# A nanobody meets VapC, mutation by mutation

A leucine sits on a helix of the ribonuclease VapC from Bacillales, with greasy and charged side chains for neighbors. The nanobody (VHH) in this design run starts out leaning on it with two different loops.

The target: MSRGYLLDTNIAIAILTNESNVIDFIQQASRDKMPIYFSAITVSEVFAGLKHEEQLLAEKLFTSKRCIDVTSEIAKLAGTLRRNFKRKGRKLKTPDALIIETASVHELTLVSRDSDMKSVEQELDIPRLNIDAN

The starting nanobody: EVQLVESGGGLVQPGGSLRLSCTTSTSLSSFNLMGWYRQAPGKQRELVASIFNFGFTDYADSMKGRFTISRDNARNTVFLEMNNLTTEDTAVYYCNAISLNRGRDLSDYWGQGTQVTVSS

Modelled complex:
Amino acid sequence: MSRGYLLDTNIAIAILTNESNVIDFIQQASRDKMPIYFSAITVSEVFAGLKHEEQLLAEKLFTSKRCIDVTSEIAKLAGTLRRNFKRKGRKLKTPDALIIETASVHELTLVSRDSDMKSVEQELDIPRLNIDAN
Amino acid sequence: EVQLVESGGGLVQPGGSLRLSCTTSTSLSSFNLMGWYRQAPGKQRELVASIFNFGFTDYADSMKGRFTISRDNARNTVFLEMNNLTTEDTAVYYCNAISLNRGRDLSDYWGQGTQVTVSS
Repeated sequence: MSRGYLLDTNIAIAILTNESNVIDFIQQASRDKMPIYFSAITVSEVFAGLKHEEQLLAEKLFTSKRCIDVTSEIAKLAGTLRRNFKRKGRKLKTPDALIIETASVHELTLVSRDSDMKSVEQELDIPRLNIDAN
Repeated sequence: EVQLVESGGGLVQPGGSLRLSCTTSTSLSSFNLMGWYRQAPGKQRELVASIFNFGFTDYADSMKGRFTISRDNARNTVFLEMNNLTTEDTAVYYCNAISLNRGRDLSDYWGQGTQVTVSS
């Protein structure tokens, strides 16, 4: 059973820009009492591209209770995951590997919006939800 | 023009309860974040509680467990349920709404405030 949702960077950005289908998803998660989390990696990626007018909302969204730190355990698992993908001739970027292993360690469902993670789903034992899928 | 109208303030005894309402002139869906702030005489305005348009809430540490923020989109209203009030909760309570549209500056709206007085 999933202990909640870990939202990928693209979903976090969509929250800040008030995208309706993402807002609807989060509203349903709230009604279902499913907690929402972000990796510290996502926080870093969002702040790297943050527009001035988004600063206040981002600060309020990324309070410590919703953010999960990268631990050395998560880092080791992410490195191992990247090595396994490289052996199969596939590239997995470090931020993605860290987010995936954060979801694995904390027993969360990874929520993303595009097919960048399709190959990862077939090779990982973590649940994933594509928010754009019907 | 966006207007926020607070109501529900008044005089209450310690240990009592009040429900504040903030009704907006536009749909609540046009705001990313709404909240309640308060200002006691001689003090700075402080956050009490906030609620995102998707329903997630945050509370100042001193208000946890006693205050509840909620929203009713159909009535364009955000509520603050205040329980177990003490004289230290005496303040003017302000409704706040924040809107950010893609490619535009952040808009920050405030109501005129409603007085809450907790007195034995």

The structures come from a prediction model, and every change in binding is a computed judgment of the modelled interface, never a measurement. Numbering is sequential along each chain, with no antibody scheme. A script picks the mutations, always in the nanobody, and applies them to the best design so far.

## F54→H, R102→Y and L106→K

In CDR2, F54 nestles among the target's I15, I23, I26 and Q27. In CDR3, R102 grazes the target's T17 and L106 rests on its L56. What happens with histidine, tyrosine and lysine in their places?

Computed binding goes down sharply, and the model cannot place the nanobody reliably. Putting polar groups against hydrophobic surface at 54 and 106 is a plausible cause.

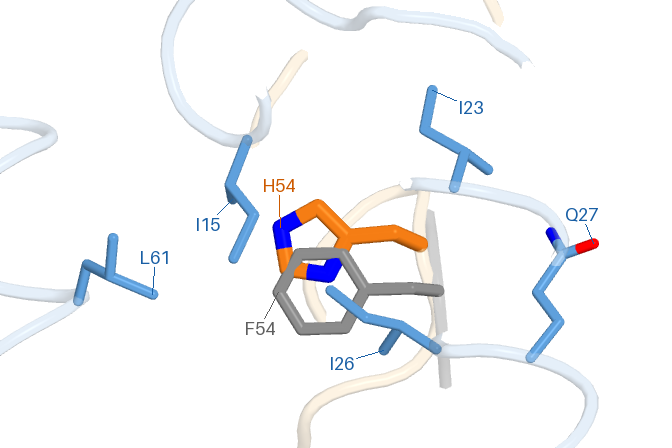
F54→H near the target's I15, I23, I26 and L61, with the old side chain gray, the new one orange and target residues blue. The close-ups each come from a single predicted structure, whose polar contacts are dashed; only those that persist from model to model count as bonds in the text.

## F54→E, G55→L and T57→S

Beside F54 and its isoleucine patch, G55 skims the target's S30, and T57 makes a backbone hydrogen bond to its K65. How do glutamate, leucine and serine fare?

The set is predicted to be damaging. E54 only brushes the target's Q27, L55 takes over I23, I26 and Q27, and S57 has no lasting contact. The patch seems to prefer a hydrocarbon to a charge.

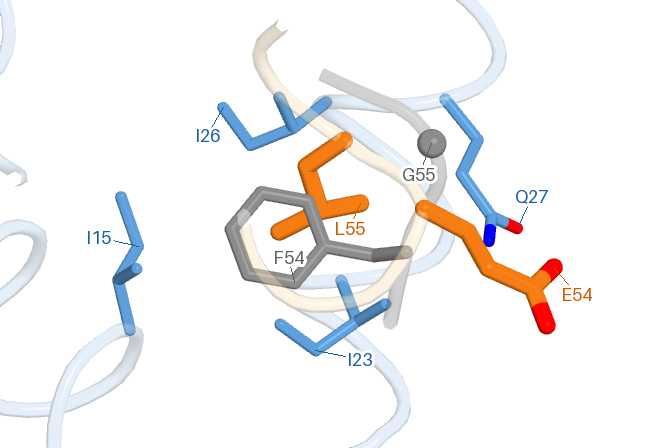
F54→E and G55→L by the target's I15, I23, I26 and Q27, with the old binder laid onto the new pose.

## D58→Y, L100→E and R102→K

D58 forms salt bridges with the target's K65 and R66, L100 lies against its E53, E54 and L57, and R102 grazes T17. Does changing all three help?

Computed binding goes down. Y58 lies on the target's K60 and T63 without the salt bridges, E100 leaves its helix contacts, and K102 holds nothing steadily. The target's glutamates may repel E100.

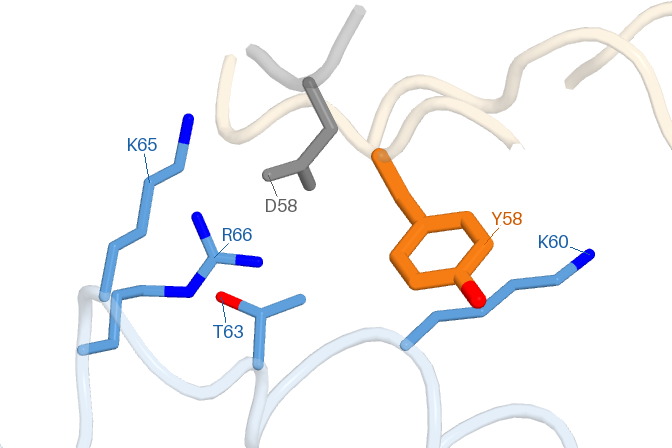
D58→Y among the target's K60, T63, K65 and R66.

## F52→W, D58→G and I98→M

F52 covers the target's K60 and L61, D58 pairs with its K65 and R66, and I98 touches its L56. What do tryptophan, glycine and methionine bring?

Together they are predicted to be damaging. W52 adds the target's L57 and M98 adds K60, but G58 has no partner, and the nanobody's T57 loses its hydrogen bond. The lost polar contacts may outweigh the extra packing.

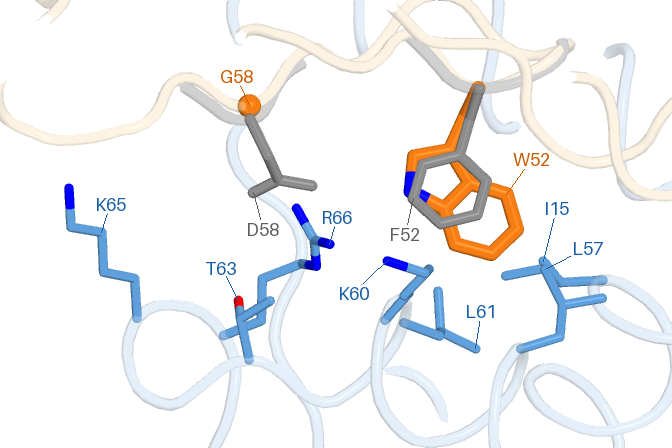
F52→W and D58→G with the target's L57, K60, L61, K65 and R66.

## G55→K, D58→E and L100→I

G55 skims the target's S30, D58 faces its K65 and R66, and L100 meets its E53, E54 and L57. How does a new lysine do alongside two conservative swaps?

Computed binding goes down steeply, with no trustworthy pose to explain why. K55 may crowd a tight turn, or the altered shapes at 58 and 100 may fit poorly.

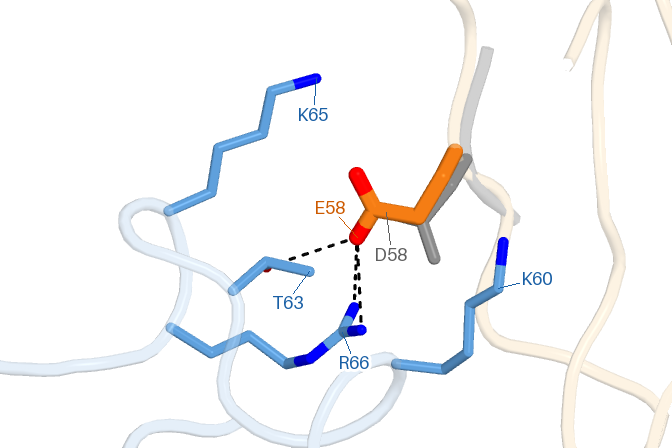
D58→E near the target's K60, T63, K65 and R66.

## F52→Q and R104→I

F52 lies over the target's K60 and L61, while R104 only brushes its E53. Can glutamine and isoleucine stand in?

The pair is predicted to be severely damaging, and no convincing complex emerges. The missing ring is the likelier cause, since glutamine offers little to a leucine or to the carbon stem of a lysine.

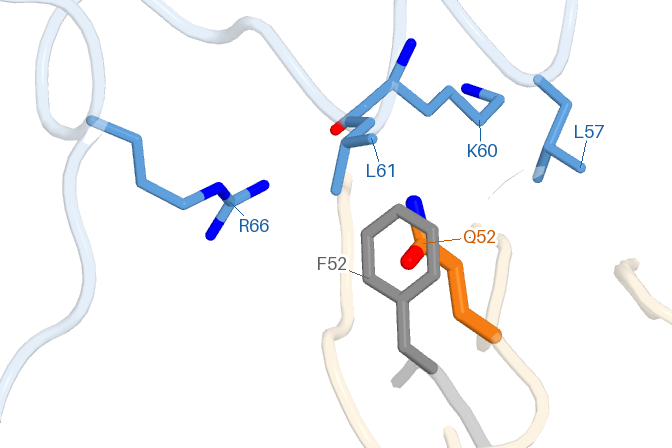
F52→Q beside the target's L57, K60, L61 and R66.

## N53→Y, F56→L and D58→Y

N53 hydrogen bonds to the target's N18 and, through the backbone, to Q27. F56 sits against the target's I26, S30 and I36, and D58 pairs with K65 and R66. What does this reworking of CDR2 do?

Computed binding goes down. Y53 rests on the target's I23, L56 on I26, I36 and R66, and Y58 on T63. Packing replaces hydrogen bonds and salt bridges, apparently a poor trade.

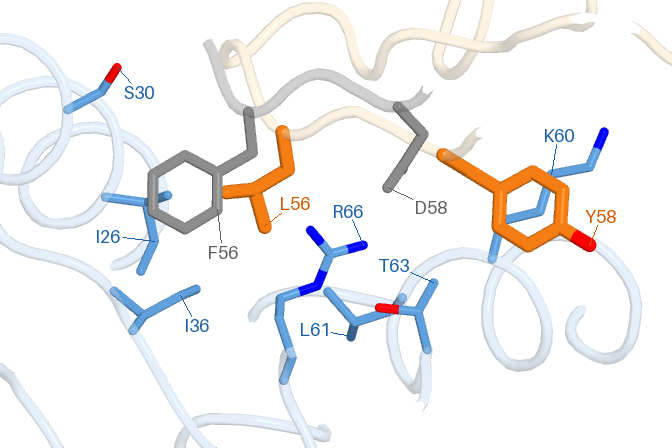
F56→L and D58→Y with the target's I26, S30, I36, T63 and R66.

## F52→Q and F54→N

F52 covers the target's K60 and L61, and F54 its isoleucine patch. What if both rings become amides?

Computed binding goes down a long way, and the model settles on no dependable pose. Amides probably cannot replace the hydrophobic surface these rings bury.

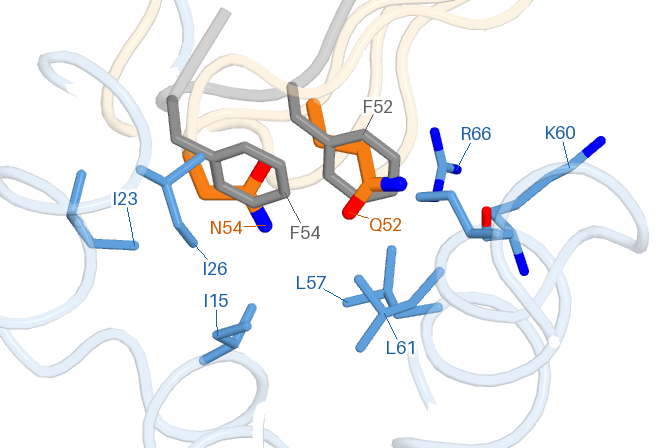
F54→N and F52→Q near the target's I15, I23, I26, K60 and L61.

## N53→P, R104→H and L106→F

N53 bonds to the target's N18 and Q27, R104 brushes its E53, and L106 rests on its L56. How are proline, histidine and phenylalanine received?

This combination is predicted to be damaging. P53 keeps the backbone bond to the target's Q27 but loses N18, which may be the cost. H104 still brushes the target's E53, and F106 now packs there too.

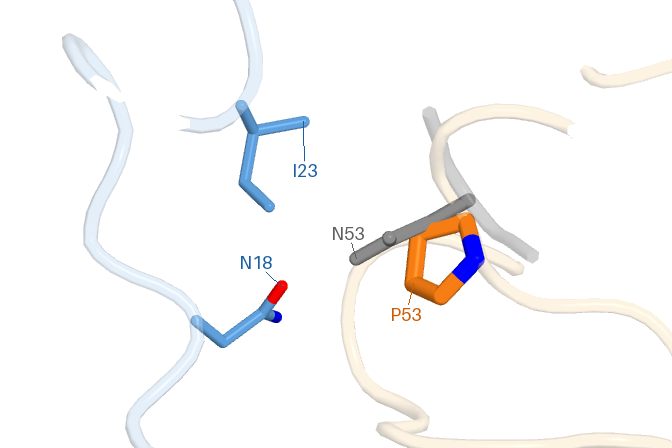
N53→P next to the target's N18 and I23.

## S29→A, L33→I and F54→L

In CDR1, S29 has no stable partner and L33 touches the target's L57 and K60. F54 spans the target's I15, I23, I26 and Q27. Do alanine, isoleucine and leucine suit these spots?

Computed binding goes down, so the starting nanobody remains the best design so far. A29 and I33 behave like their predecessors, while L54 reaches only the target's I23 and I26. Leucine seems too small for the patch.

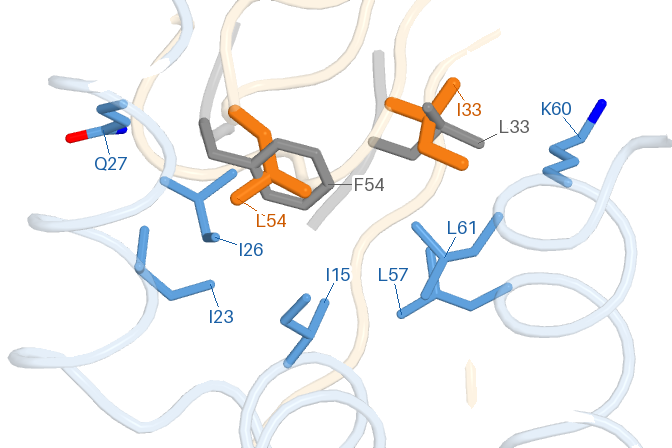
F54→L and L33→I with the target's I15, I23, I26, Q27, L57 and K60.

## L100→Y, N101→S and L106→F

L100 meets the target's E53, E54 and L57, N101 holds nothing steadily, and L106 rests on the target's L56. What comes of tyrosine, serine and phenylalanine?

Computed binding goes up strongly, and all three mutations are carried forward. Y100 keeps the old contacts, extends to the target's L16 and T17, and hydrogen bonds to E54. S101 skims the target's T17 and N18, and F106 packs on E53. Bridging two target helices may help, although no mutation is tested alone.

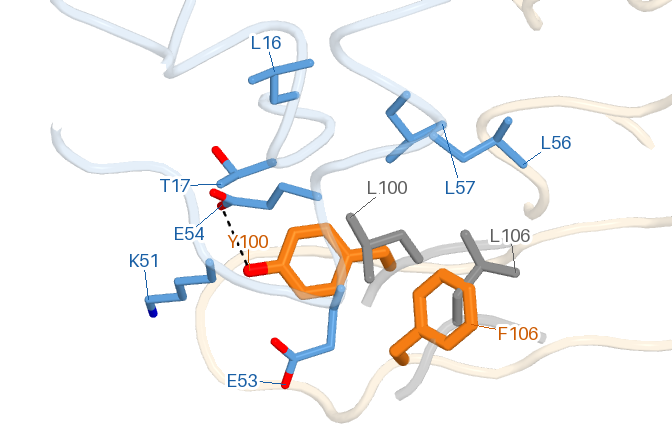
L100→Y and L106→F among the target's L16, T17, E53, E54, L56 and L57.

## Y100→Q and S101→R

Y100 stretches from the target's L16 and T17 to its E53, E54 and L57, while S101 skims T17 and N18. Will glutamine and arginine serve?

They are predicted to be heavily damaging. Q100 keeps only the target's E53 and L57, and R101 finds no steady partner. Losing the bridge between helices is a likely reason.

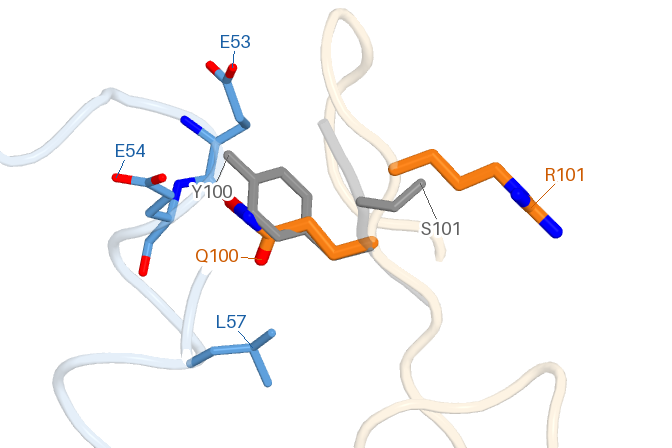
Y100→Q and S101→R by the target's E53, E54 and L57, with the old binder laid onto the new pose.

## N53→I, F56→G and R102→H

N53 bonds to the target's N18 and Q27, and F56 now touches its I26, I36, L61 and R66. R102 has a backbone bond to the target's T17 and a salt bridge to E19. What follows when all three change?

Computed binding goes down drastically, and the pose becomes uncertain. Glycine presumably leaves hydrophobic surface uncovered, and isoleucine cannot make a side-chain hydrogen bond.

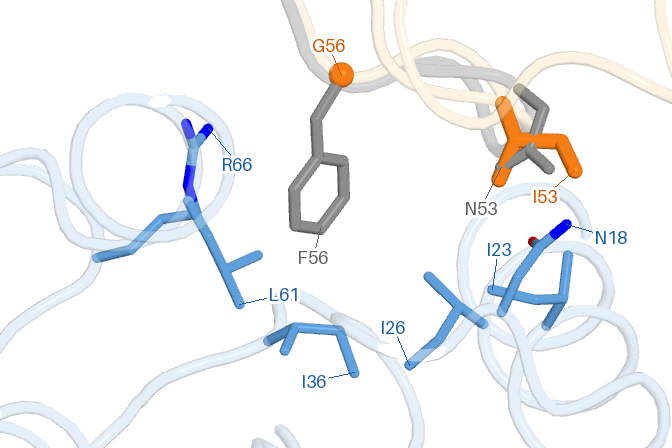
F56→G and N53→I near the target's N18, I23, I26 and I36, with the variant laid onto the earlier design's pose.

## F52→L and S101→R

F52 now spans the target's L57, K60 and L61, and S101 skims its T17 and N18. How do leucine and arginine compare?

Computed binding goes down markedly. L52 holds only the target's K60, R101 stays peripheral, and the nanobody's Y100 slips off L16. Position 52 seems to need a broad ring, though R101 appears in an earlier large loss too and may share the blame.

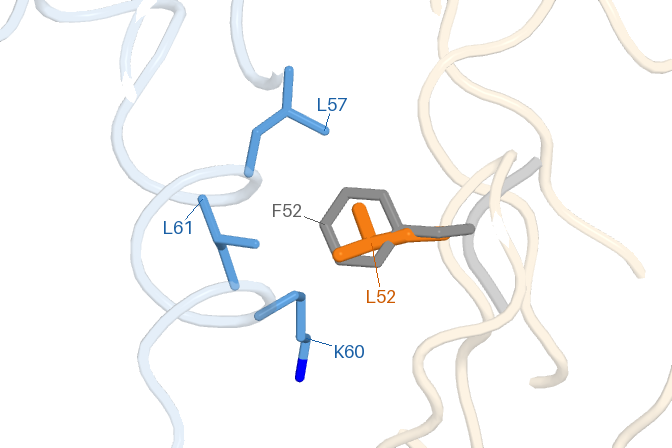
F52→L against the target's L57, K60 and L61.

## F52→W, Y100→L and R102→P

F52 covers the target's L57, K60 and L61. Y100 bridges the helices and bonds to the target's E54, and R102 holds its T17 and E19. What do tryptophan, the original leucine and proline deliver?

The trio is predicted to be advantageous and becomes the best design so far. W52 covers the same residues, L100 still spans the target's L16, T17, E54 and L57, and P102 only grazes T17 and N18. The nanobody's S29, N32 and framework Y37 gain hydrogen bonds to the target's N18, L16 backbone and K60, respectively.

The tyrosine is evidently dispensable here. Proline may stiffen CDR3, and W52, earlier part of a loss, now has D58 beside it, but the credit cannot be divided.

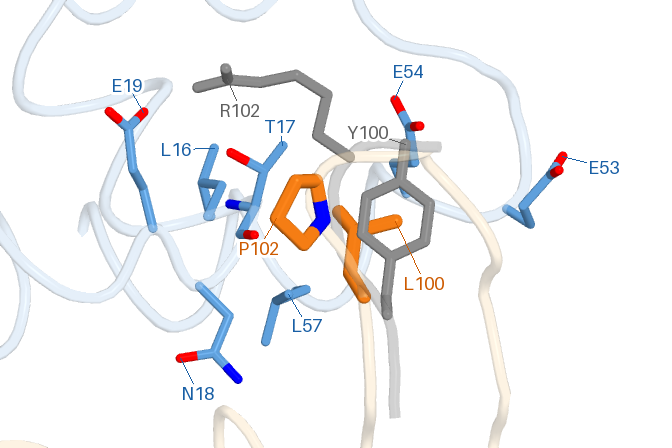
Y100→L and R102→P with the target's L16, T17, N18, E19, E54 and L57.

## F56→M and D108→N

F56 is back against the target's I26, S30 and I36, while D108 has no stable contact. What do methionine and asparagine change?

Computed binding goes up, and both are kept. M56 rests on the target's S30 and I36, and N108 brushes its L56. The nanobody's I98 gains the target's L56 and K60, and F106 gains L56. Removing a charge beside that leucine may let CDR3 settle closer.

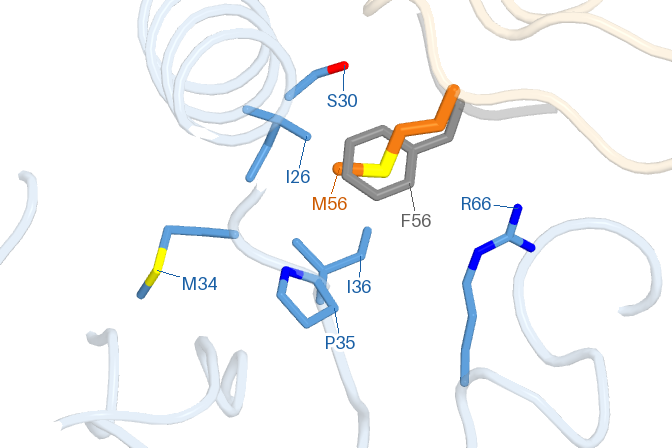
F56→M near the target's I26, S30, M34, I36 and R66.

## What VapC wants from a binder

The best design overall carries F52→W, F56→M, N101→S, R102→P, L106→F and D108→N. Its computed binding is far above the start's, with a confidently modelled interface.

Its sequence: EVQLVESGGGLVQPGGSLRLSCTTSTSLSSFNLMGWYRQAPGKQRELVASIWNFGMTDYADSMKGRFTISRDNARNTVFLEMNNLTTEDTAVYYCNAISLSPGRDFSNYWGQGTQVTVSS

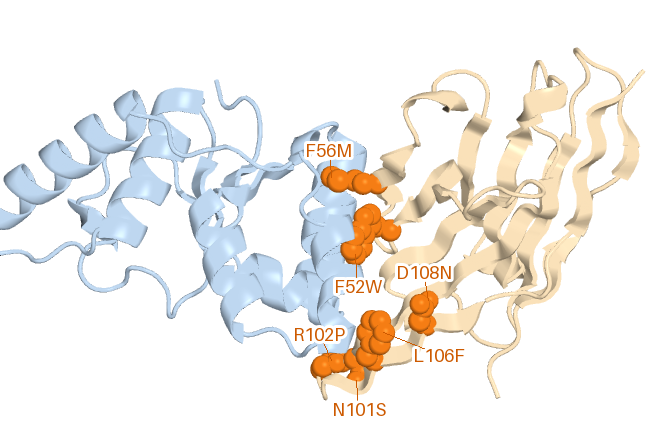
The final complex, with the target pale blue, the binder pale orange and side chains that differ from the start as orange spheres.

Every trial combines mutations, so these preferences are inferences. The predictions favor an aromatic core in CDR2: phenylalanine at 54 on the target's I15, I23 and I26, and tryptophan or phenylalanine at 52 over its L57, K60 and L61. Position 56 suits methionine or phenylalanine against the target's I36.

Around that core, they favor N53 for hydrogen bonding to the target's N18, and D58 facing its K65 and R66. In CDR3, leucine or tyrosine at 100 links the target's L16 and L57, while I98 and F106 cover its L56.

The predictions disfavor smaller or polar side chains at 52 and 54, glycine at 56, glutamate or glutamine at 100, arginine at 101, and replacing N53 or D58.